Substitutions in a nanobody against a DUF3509 domain-containing protein

The target is a DUF3509 domain-containing protein, shown here with this sequence: MQHIIQVDNTLWALISRLQGKELQTPSRSARFRITTVDANRVVIETGSEDSQLALTRAAFQQTLDYLAGNNHFGQAQAVEISSNHTYEKAGPLCQAARYRAEGKPGRTNITYILPILEQCQAVGIRSTTPNSTWLLP

The starting nanobody, numbered sequentially along its chain, is our first reference: QVQLVESGGGLVQAGGSLRLSCAASGSVFVLLFAGWYRQAPGKQRELVATILSSGGTHYADSVKGRFTISRDNAKNTVYLQMNSLKPEDTAVYYCRHAYLRIKGLEEYWGQGTQVTVSS

The predicted pose of the binder on its target:
Amino acid sequence: MQHIIQVDNTLWALISRLQGKELQTPSRSARFRITTVDANRVVIETGSEDSQLALTRAAFQQTLDYLAGNNHFGQAQAVEISSNHTYEKAGPLCQAARYRAEGKPGRTNITYILPILEQCQAVGIRSTTPNSTWLLP
Amino acid sequence: QVQLVESGGGLVQAGGSLRLSCAASGSVFVLLFAGWYRQAPGKQRELVATILSSGGTHYADSVKGRFTISRDNAKNTVYLQMNSLKPEDTAVYYCRHAYLRIKGLEEYWGQGTQVTVSS
């Protein structure tokens, strides 16, 4: 069995089918809506119409790279999501997903990337505290 | 621990080319980020080029179109191809690797390699 660890055209097509859908964050305490998907990014709305965030294809790949590279295969090997607005306080998964080539981190994005990957059956999510994630078989 | 070793520096005439290498040894993990930085005498260290695990790259304006960063994951090595070199490219070049592990970000720097471009 192969894990989904590459953001190839097959995975991106699955992500693209989510355009227009509403998903919940890992804790299930908030909702967000997928407004646009193009070849390079997913745009979401997280609240009022002014609360938009772009999730780049690179950020999805960096998330999978972290999970695979640190052996988070299966629920027994879950990692805490540990999201935080303040980069230095965030857990390493959150840091990996928002790291940018310019050397400045982007906005916290992991709480939206993971539910999208969950819908594509790439990851599992534990919604109880502490929220955690792992690669599905 | 990870140790970074730069190579490929030296003396070259203006218009020439050099290829810098940065090889990682020791207990290596998934590379999140690699970059090349340079410091000329009397100046602050500046970013030259970076590459992410996702393949995304970034270049300083002064080197765009002349320099190319790349990596060979099988060899745990990051390269900087430097073409059309100018005297103002003269500097010590440092590589930087960042690895993201369970305990957080671990950054390593090489000791530097001198690049001298004569007119």
């Amino acid at each position: 069995m192969q894990h989904i660890i590459q953001v190839d055209n097959t995975l991106w097509a699955l992500i693209s089918r989510l355009q227009g859908k509403e998903l919940q964050t890992p804790s299930r305490s908030a909702r967000f809506r997928i407004t646009t998907v193009d070849a390079n990014r997913v745009v979401i709305e997280t609240g009022s119409e002014d609360s938009q965030l772009a999730l780049t294809r690179a950020a999805f790949q960096q998330t999978l790279d972290y999970l695979a590279g640190n052996n988070h295969f299966g629920q027994a090997q879950a990692v805490e999501i540990s999201s935080n607005h303040t980069y230095e306080k965030a857990g390493p998964l959150c840091q990996a997903a928002r790291y940018r080539a310019e050397g400045k981190p982007g906005r916290t994005n992991i709480t939206y990337i993971l539910p999208i990957l969950e819908q594509c059956q790439a990851v599992g999510i534990r919604s109880t505290t502490p929220n955690s994630t792992w690669l599905l078989p | 621990q990870v140790q970074l070793v730069e190579s490929g520096g030296g003396l070259v005439q203006a218009g020439g080319s050099l290829r810098l290498s940065c090889a990682a040894s020791g207990s290596v993990f998934v590379l999140l980020f690699a970059g090349w930085y340079r410091q000329a005498p009397g100046k602050q260290r500046e970013l030259v080029a970076t590459i992410l695990s996702s393949g995304g790259t970034h270049y300083a304006d002064s080197v765009k179109g002349r320099f190319t960063i790349s990596r060979d994951n099988a060899k745990n090595t990051v390269y900087l191809q430097m073409n059309s070199l100018k005297p103002e490219d003269t500097a010590v070049y440092y590589c930087r690797h960042a690895y993201l592990r369970i305990k957080g970000l671990e950054e390593y720097w090489g000791q530097g390699t001198q690049v001298t471009v004569s007119s």

Every structure and effect described here is a computer prediction, and none is measured.

Does the S54→L/L105→H mutant bind the target less or more avidly than the reference? Less avidly, by prediction. In the reference, S54 in CDR2 rests against target A58 and hydrogen-bonds to Q62, while L105 in CDR3 only grazes target Q95. Leucine cannot make serine's side-chain bond, but the mutant has no reliable pose, and neither substitution can be singled out.

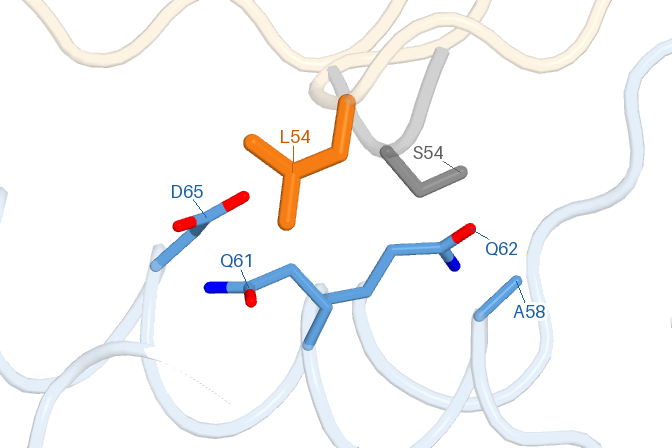
S54→L is overlaid on the reference pose near target A58, Q61, Q62 and D65, with the old side chain gray, the new one orange and target residues blue. In every panel, a dashed line is a polar contact in that particular model; a bond that most other predictions lack is treated as absent in the text.

Is L52→S/S53→D a gain or a loss for binding? Seemingly a loss, as computed. The binder's L52 in CDR2 lies against target Y99, R100 and A101, and its S53 hydrogen-bonds to target D65. The new pose is uncertain, but serine offers less nonpolar surface than leucine, and aspartate would bring a negative charge toward the acidic D65. Either could hurt.

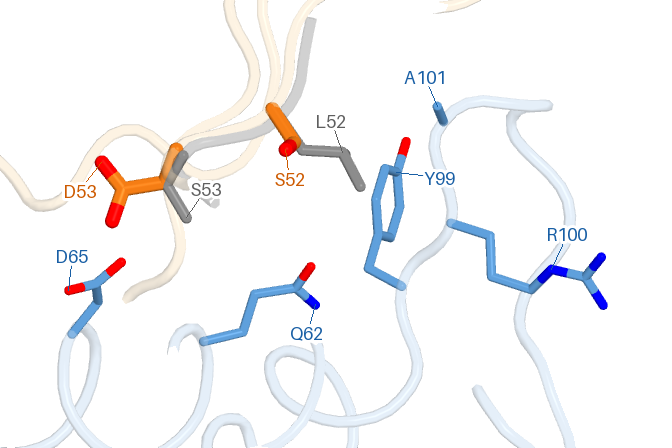
L52→S/S53→D is overlaid on the reference pose near target D65, Y99, R100 and A101.

Does T50→V reduce how well the binder holds onto the target? Yes, the predicted hold is reduced. T50 in CDR2 hydrogen-bonds to the backbone of target A101. Valine has nearly the same shape with a methyl in place of the hydroxyl, so the missing bond is the likely cause, although the mutant cannot be placed with confidence.

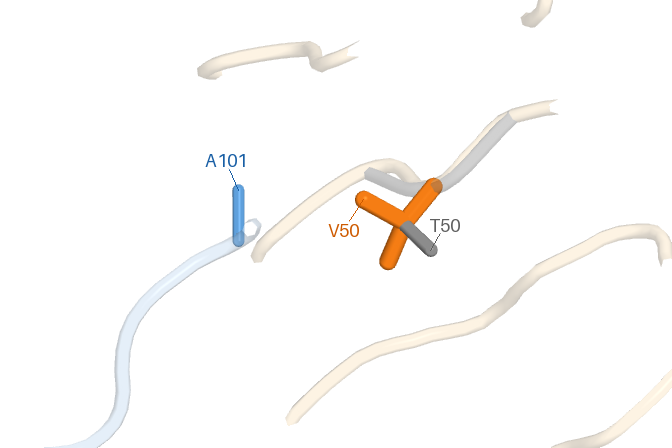
T50→V is overlaid on the reference pose beside target A101.

Would you expect L100→R to bind less or more avidly? Less avidly, the model says. The binder's L100 in CDR3 nestles against target Y66, P92 and A96, and its backbone hydrogen-bonds to N70. No dependable pose emerges for arginine, whose long, charged side chain probably suits this largely nonpolar patch poorly.

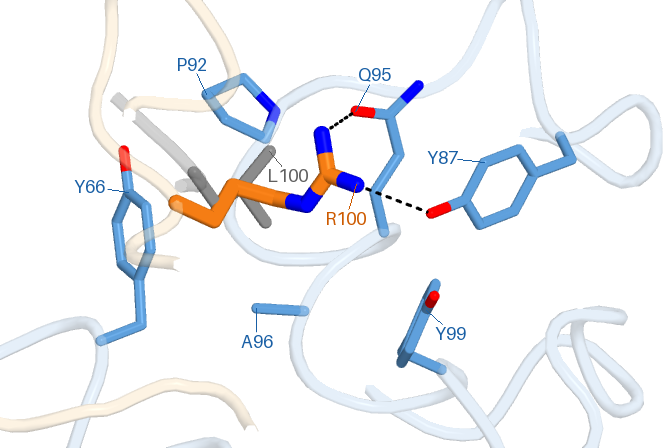
L100→R is shown with target Y66, P92, A96 and their neighbours.

In your view, is L52→Y a gain or a loss? It is a predicted loss. Tyrosine puts a rigid ring with a polar tip where leucine meets target Y99, R100 and A101. The ring may be hard to accommodate, though the pose is too uncertain to show this.

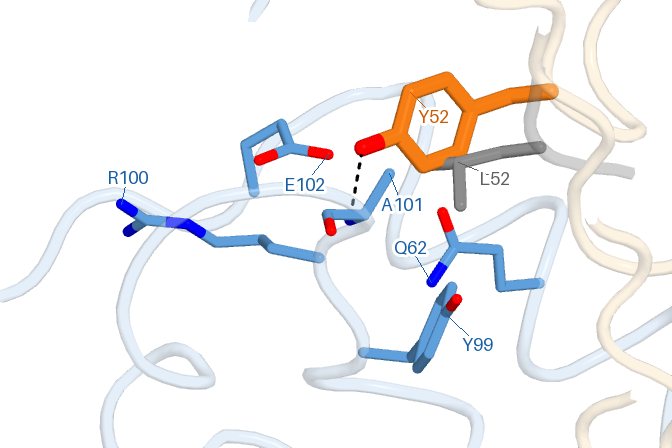
L52→Y is shown with target Q62, Y99, R100, A101 and E102.

Does V30→T/R101→T loosen the binder's hold? No, the computed hold is about the same. V30 in CDR1 touches target G69, and the binder's R101 in CDR3 only brushes target Y66, N70 and P92. Neither side chain appears essential, but with no trustworthy pose this is weak evidence. The reference stays.

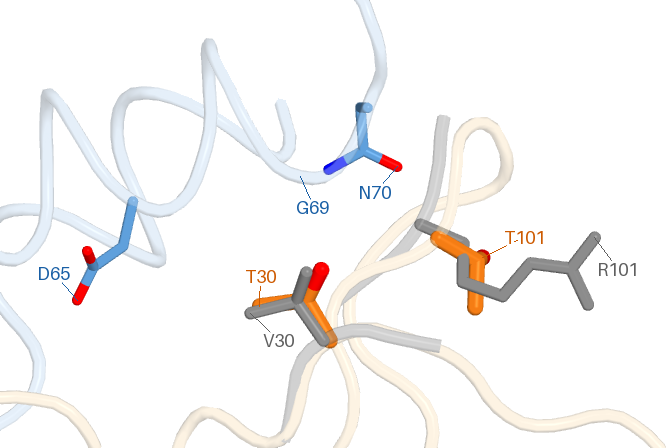
V30→T/R101→T is shown with target D65, G69 and N70.

Does L52→F/L105→M bind less or more avidly than the reference? Less avidly, according to the prediction. Both positions stay hydrophobic, but a ring again replaces the leucine facing target Y99, R100 and A101, and methionine replaces the one near target Q95. The ring is a plausible suspect after the tyrosine result, yet two substitutions and an unresolved pose leave the cause open.

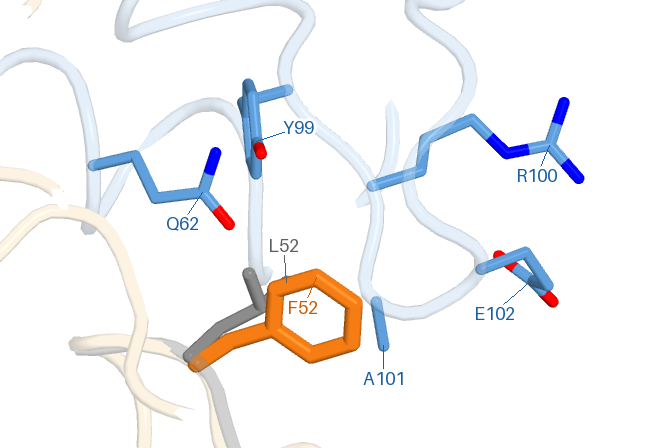
L52→F is overlaid on the reference pose near target Y99, R100 and A101.

Would you call I102→R a gain or a loss? It is a large predicted gain, and this mutant becomes the reference. I102 in CDR3 makes only glancing contact with target Y66, N70 and P92. Arginine lies against target N70 and H72 and hydrogen-bonds to the backbone of N70, while its own backbone also bonds to that residue. Its reach and hydrogen-bond donors seem to suit this polar spot, where a helix gives way to a loop.

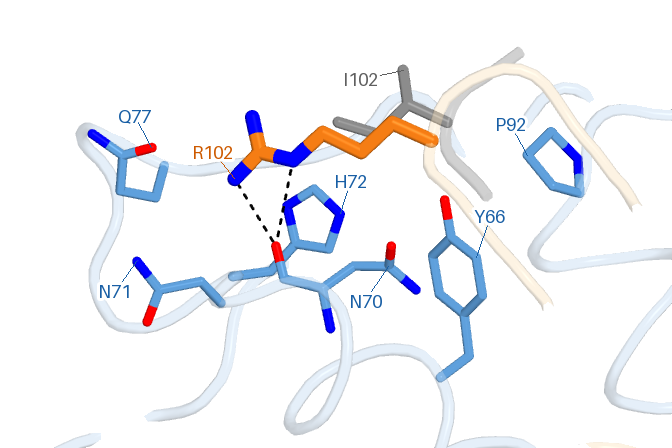
I102→R is shown with target Y66, N70, N71 and H72.

Does L52→M/A98→V weaken the hold on the target? No, the modelled hold becomes firmer, and both substitutions join the reference. M52 keeps leucine's contacts with target Y99, R100 and A101 and also reaches Q62, perhaps because its unbranched chain bends to fit. In CDR3, V98 skims target Y99, whereas alanine has no steady contact.

Elsewhere, the binder's R96 gains a hydrogen bond to target Y99 and its L32 meets Q62. The binder's L100 picks up target D65 but loses P92 and the bond to N70, and V30 loses contact with D65. The credit belongs to the two substitutions together.

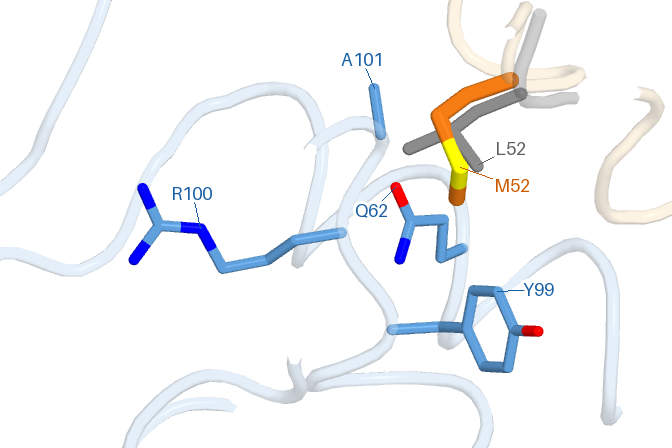
L52→M is shown with target Q62, Y99, R100 and A101.

Is the L32→Y mutant a less or more avid binder? It is predicted to be far less avid. L32 in CDR1 fits against target Q62, A96 and Y99. Tyrosine yields no convincing pose, and its larger ring probably crowds a space that leucine already fills well.

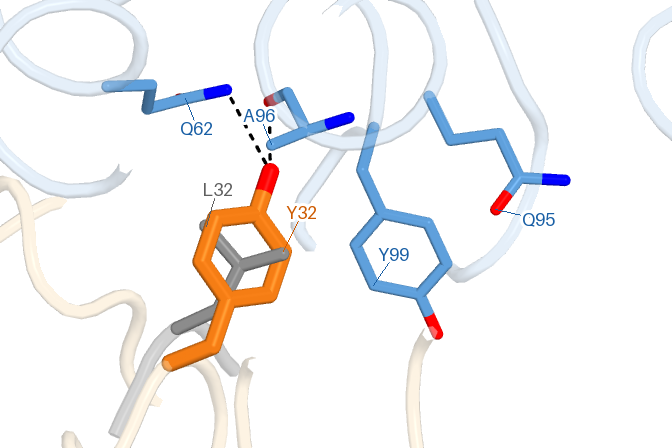
L32→Y is shown with target Q62, Q95, A96 and Y99.

Does M52→F/H58→Y bring a gain or a loss? It brings a large computed loss. In the reference, M52 covers target Q62, Y99, R100 and A101, and H58 in CDR2 leans on target A101 and E102. Bulkier rings at both positions may crowd this target loop, but the pose is unreliable and the cost of Y58 alone is unknown.

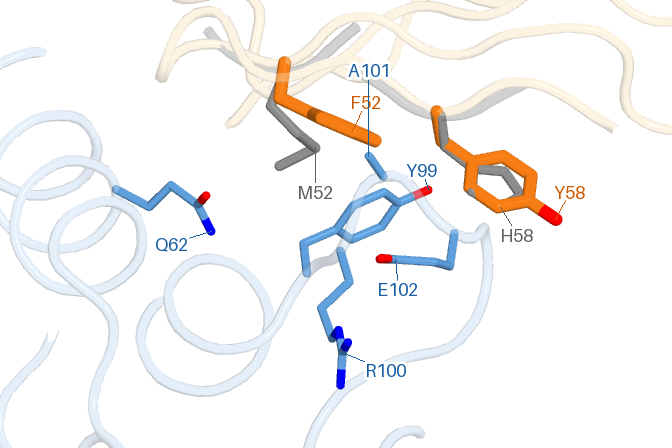
M52→F/H58→Y is overlaid on the reference pose near target Y99, R100, A101 and E102.

Does L105→F reduce the binder's hold? Yes, the model predicts a weaker hold. In the present reference L105 sits against target Q95 and Y99, whereas phenylalanine finds no lasting contact. The backbone of the binder's R102 also loses a hydrogen bond to target Y66. The ring apparently cannot settle where leucine does.

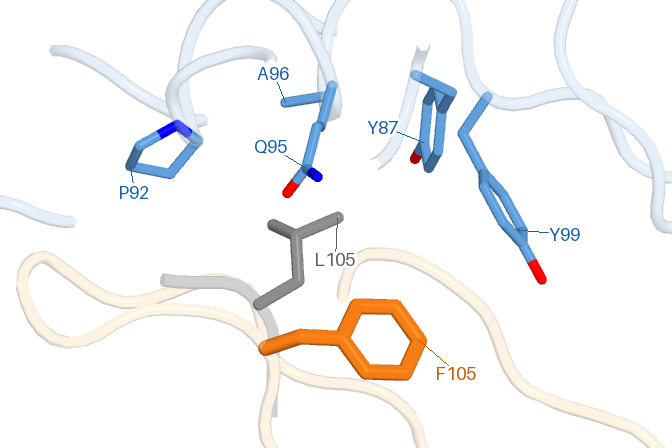
L105→F is shown with target Y87, P92, Q95, A96 and Y99.

Does R101→T on its own bind less or more avidly? About equally avidly, as modelled, so the reference keeps arginine. Both residues hydrogen-bond to target Y66 through their backbone, which may be why the side chain matters little. The binder's L105 gains contact with target P92, while M52 parts from Q62 and S54 from Q61. The bond from the binder's R102 to Y66 disappears here too, so its loss need not be costly.

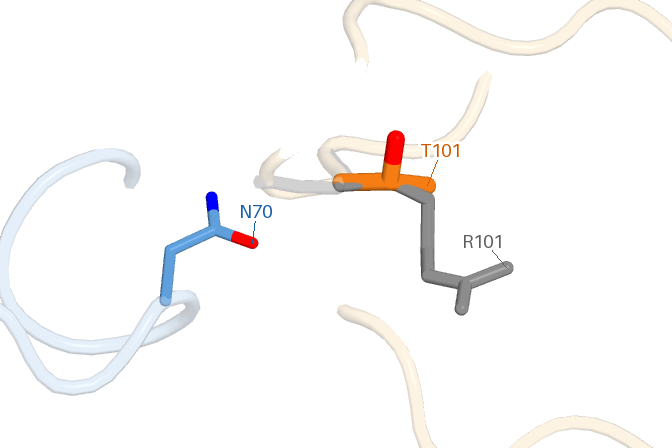
R101→T is shown beside target N70.

Is L100→P a gain or a loss? Seemingly a gain in predicted binding, and it is carried into the reference. The binder's L100 touches target D65 and Y66. Proline keeps the Y66 contact, gives up D65 and restores the backbone hydrogen bond to N70. Its compact, nonpolar ring restricts the backbone and may hold CDR3 in a suitable shape. The gain comes even though the binder's V30 leaves target G69, M52 leaves Q62, and S53 no longer bonds to D65.

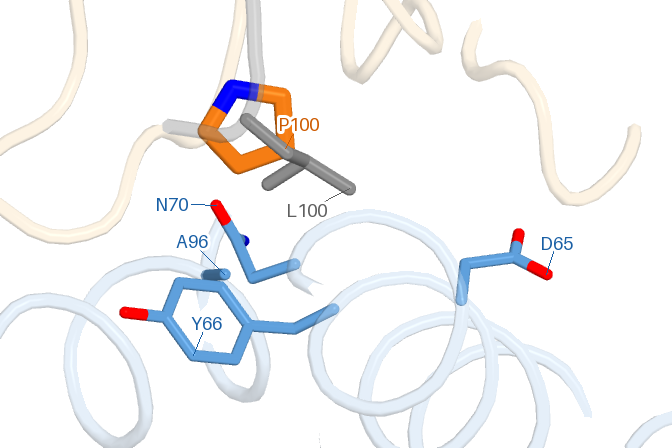
L100→P is shown with target D65, Y66, N70 and A96.

Does P100→H/R102→L lessen the hold on the target? Yes, the predicted hold is greatly reduced. The binder's H100 touches target Y66 and A96 and bonds to N70 through its side chain, and V30 regains target G69. However, L102 merely rests on N70, without arginine's hydrogen bonds or its contact with H72. Given the earlier gain from arginine, its removal probably contributes, though losing proline may matter too.

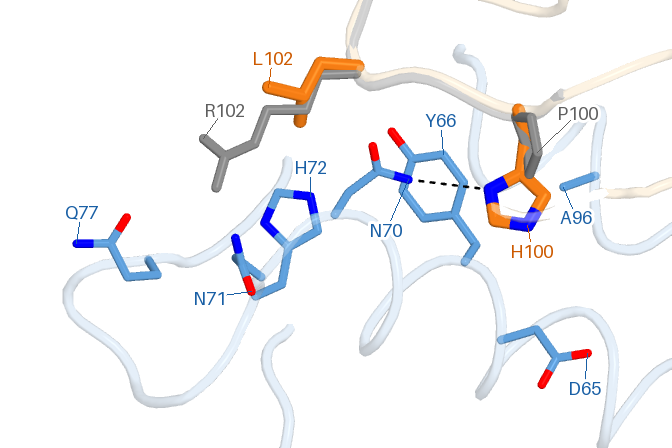
P100→H/R102→L is shown with target Y66, N70, H72 and A96.

Does M52→F alone bind less or more avidly than the reference? Far less avidly, the calculation says. Phenylalanine keeps methionine's contacts with target Y99, R100 and A101 and adds Q62. The binder's V30 also meets target G69, L47 meets E102, and S53 bonds to D65. But T50 loses its hydrogen bond to the target A101 backbone, and S54 loses both its bond and its packing with Q62. The rigid ring seems to make room for itself at the expense of its CDR2 neighbours.

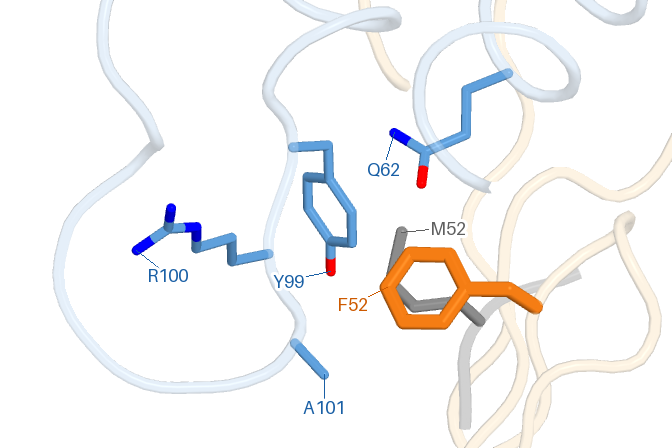
M52→F is shown with target Q62, Y99, R100 and A101.

The best design overall carries L52→M/A98→V/L100→P/I102→R. It has a confidently modelled interface and is predicted to bind far better than the starting nanobody.

Its sequence is: QVQLVESGGGLVQAGGSLRLSCAASGSVFVLLFAGWYRQAPGKQRELVATIMSSGGTHYADSVKGRFTISRDNAKNTVYLQMNSLKPEDTAVYYCRHVYPRRKGLEEYWGQGTQVTVSS

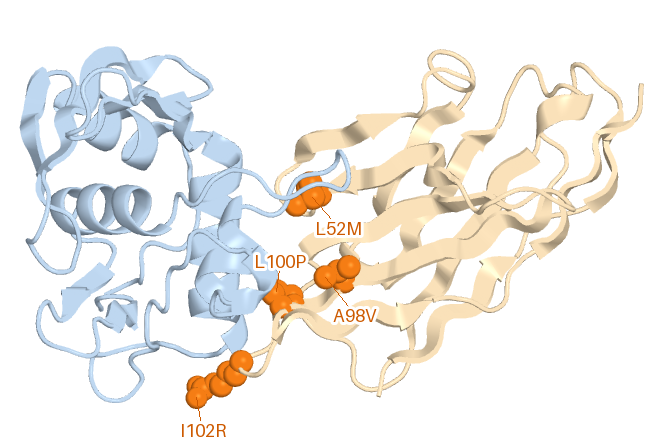
The final complex has the target in pale blue, the binder in pale orange and the side chains that differ from the start as orange spheres.

The predictions favor a binder that engages two areas of this target. Around target Y99, R100 and A101, they favor nonpolar side chains without rings at binder positions 32, 52 and 105: leucine, methionine (tested together with V98) and leucine. Binder F33, H58, V98 and a hydrogen bond from R96 complete this area. Small hydroxyl side chains appear useful nearby, with T50 bonding to the target A101 backbone and S54 to Q62, though only T50 is tested alone.

Around target Y66, N70 and H72, the predictions favor compact proline at binder position 100 and long, hydrogen-bonding arginine at 102, with binder F29 resting on target G69 and N70. Binder position 101 works through its backbone and accepts threonine as well as arginine. They disfavor aromatic rings at binder positions 32, 52 and 105, arginine at 100, and removing the hydroxyl at 50. Extra contacts seem a poor bargain when they cost the hydrogen bonds made by T50 and S54.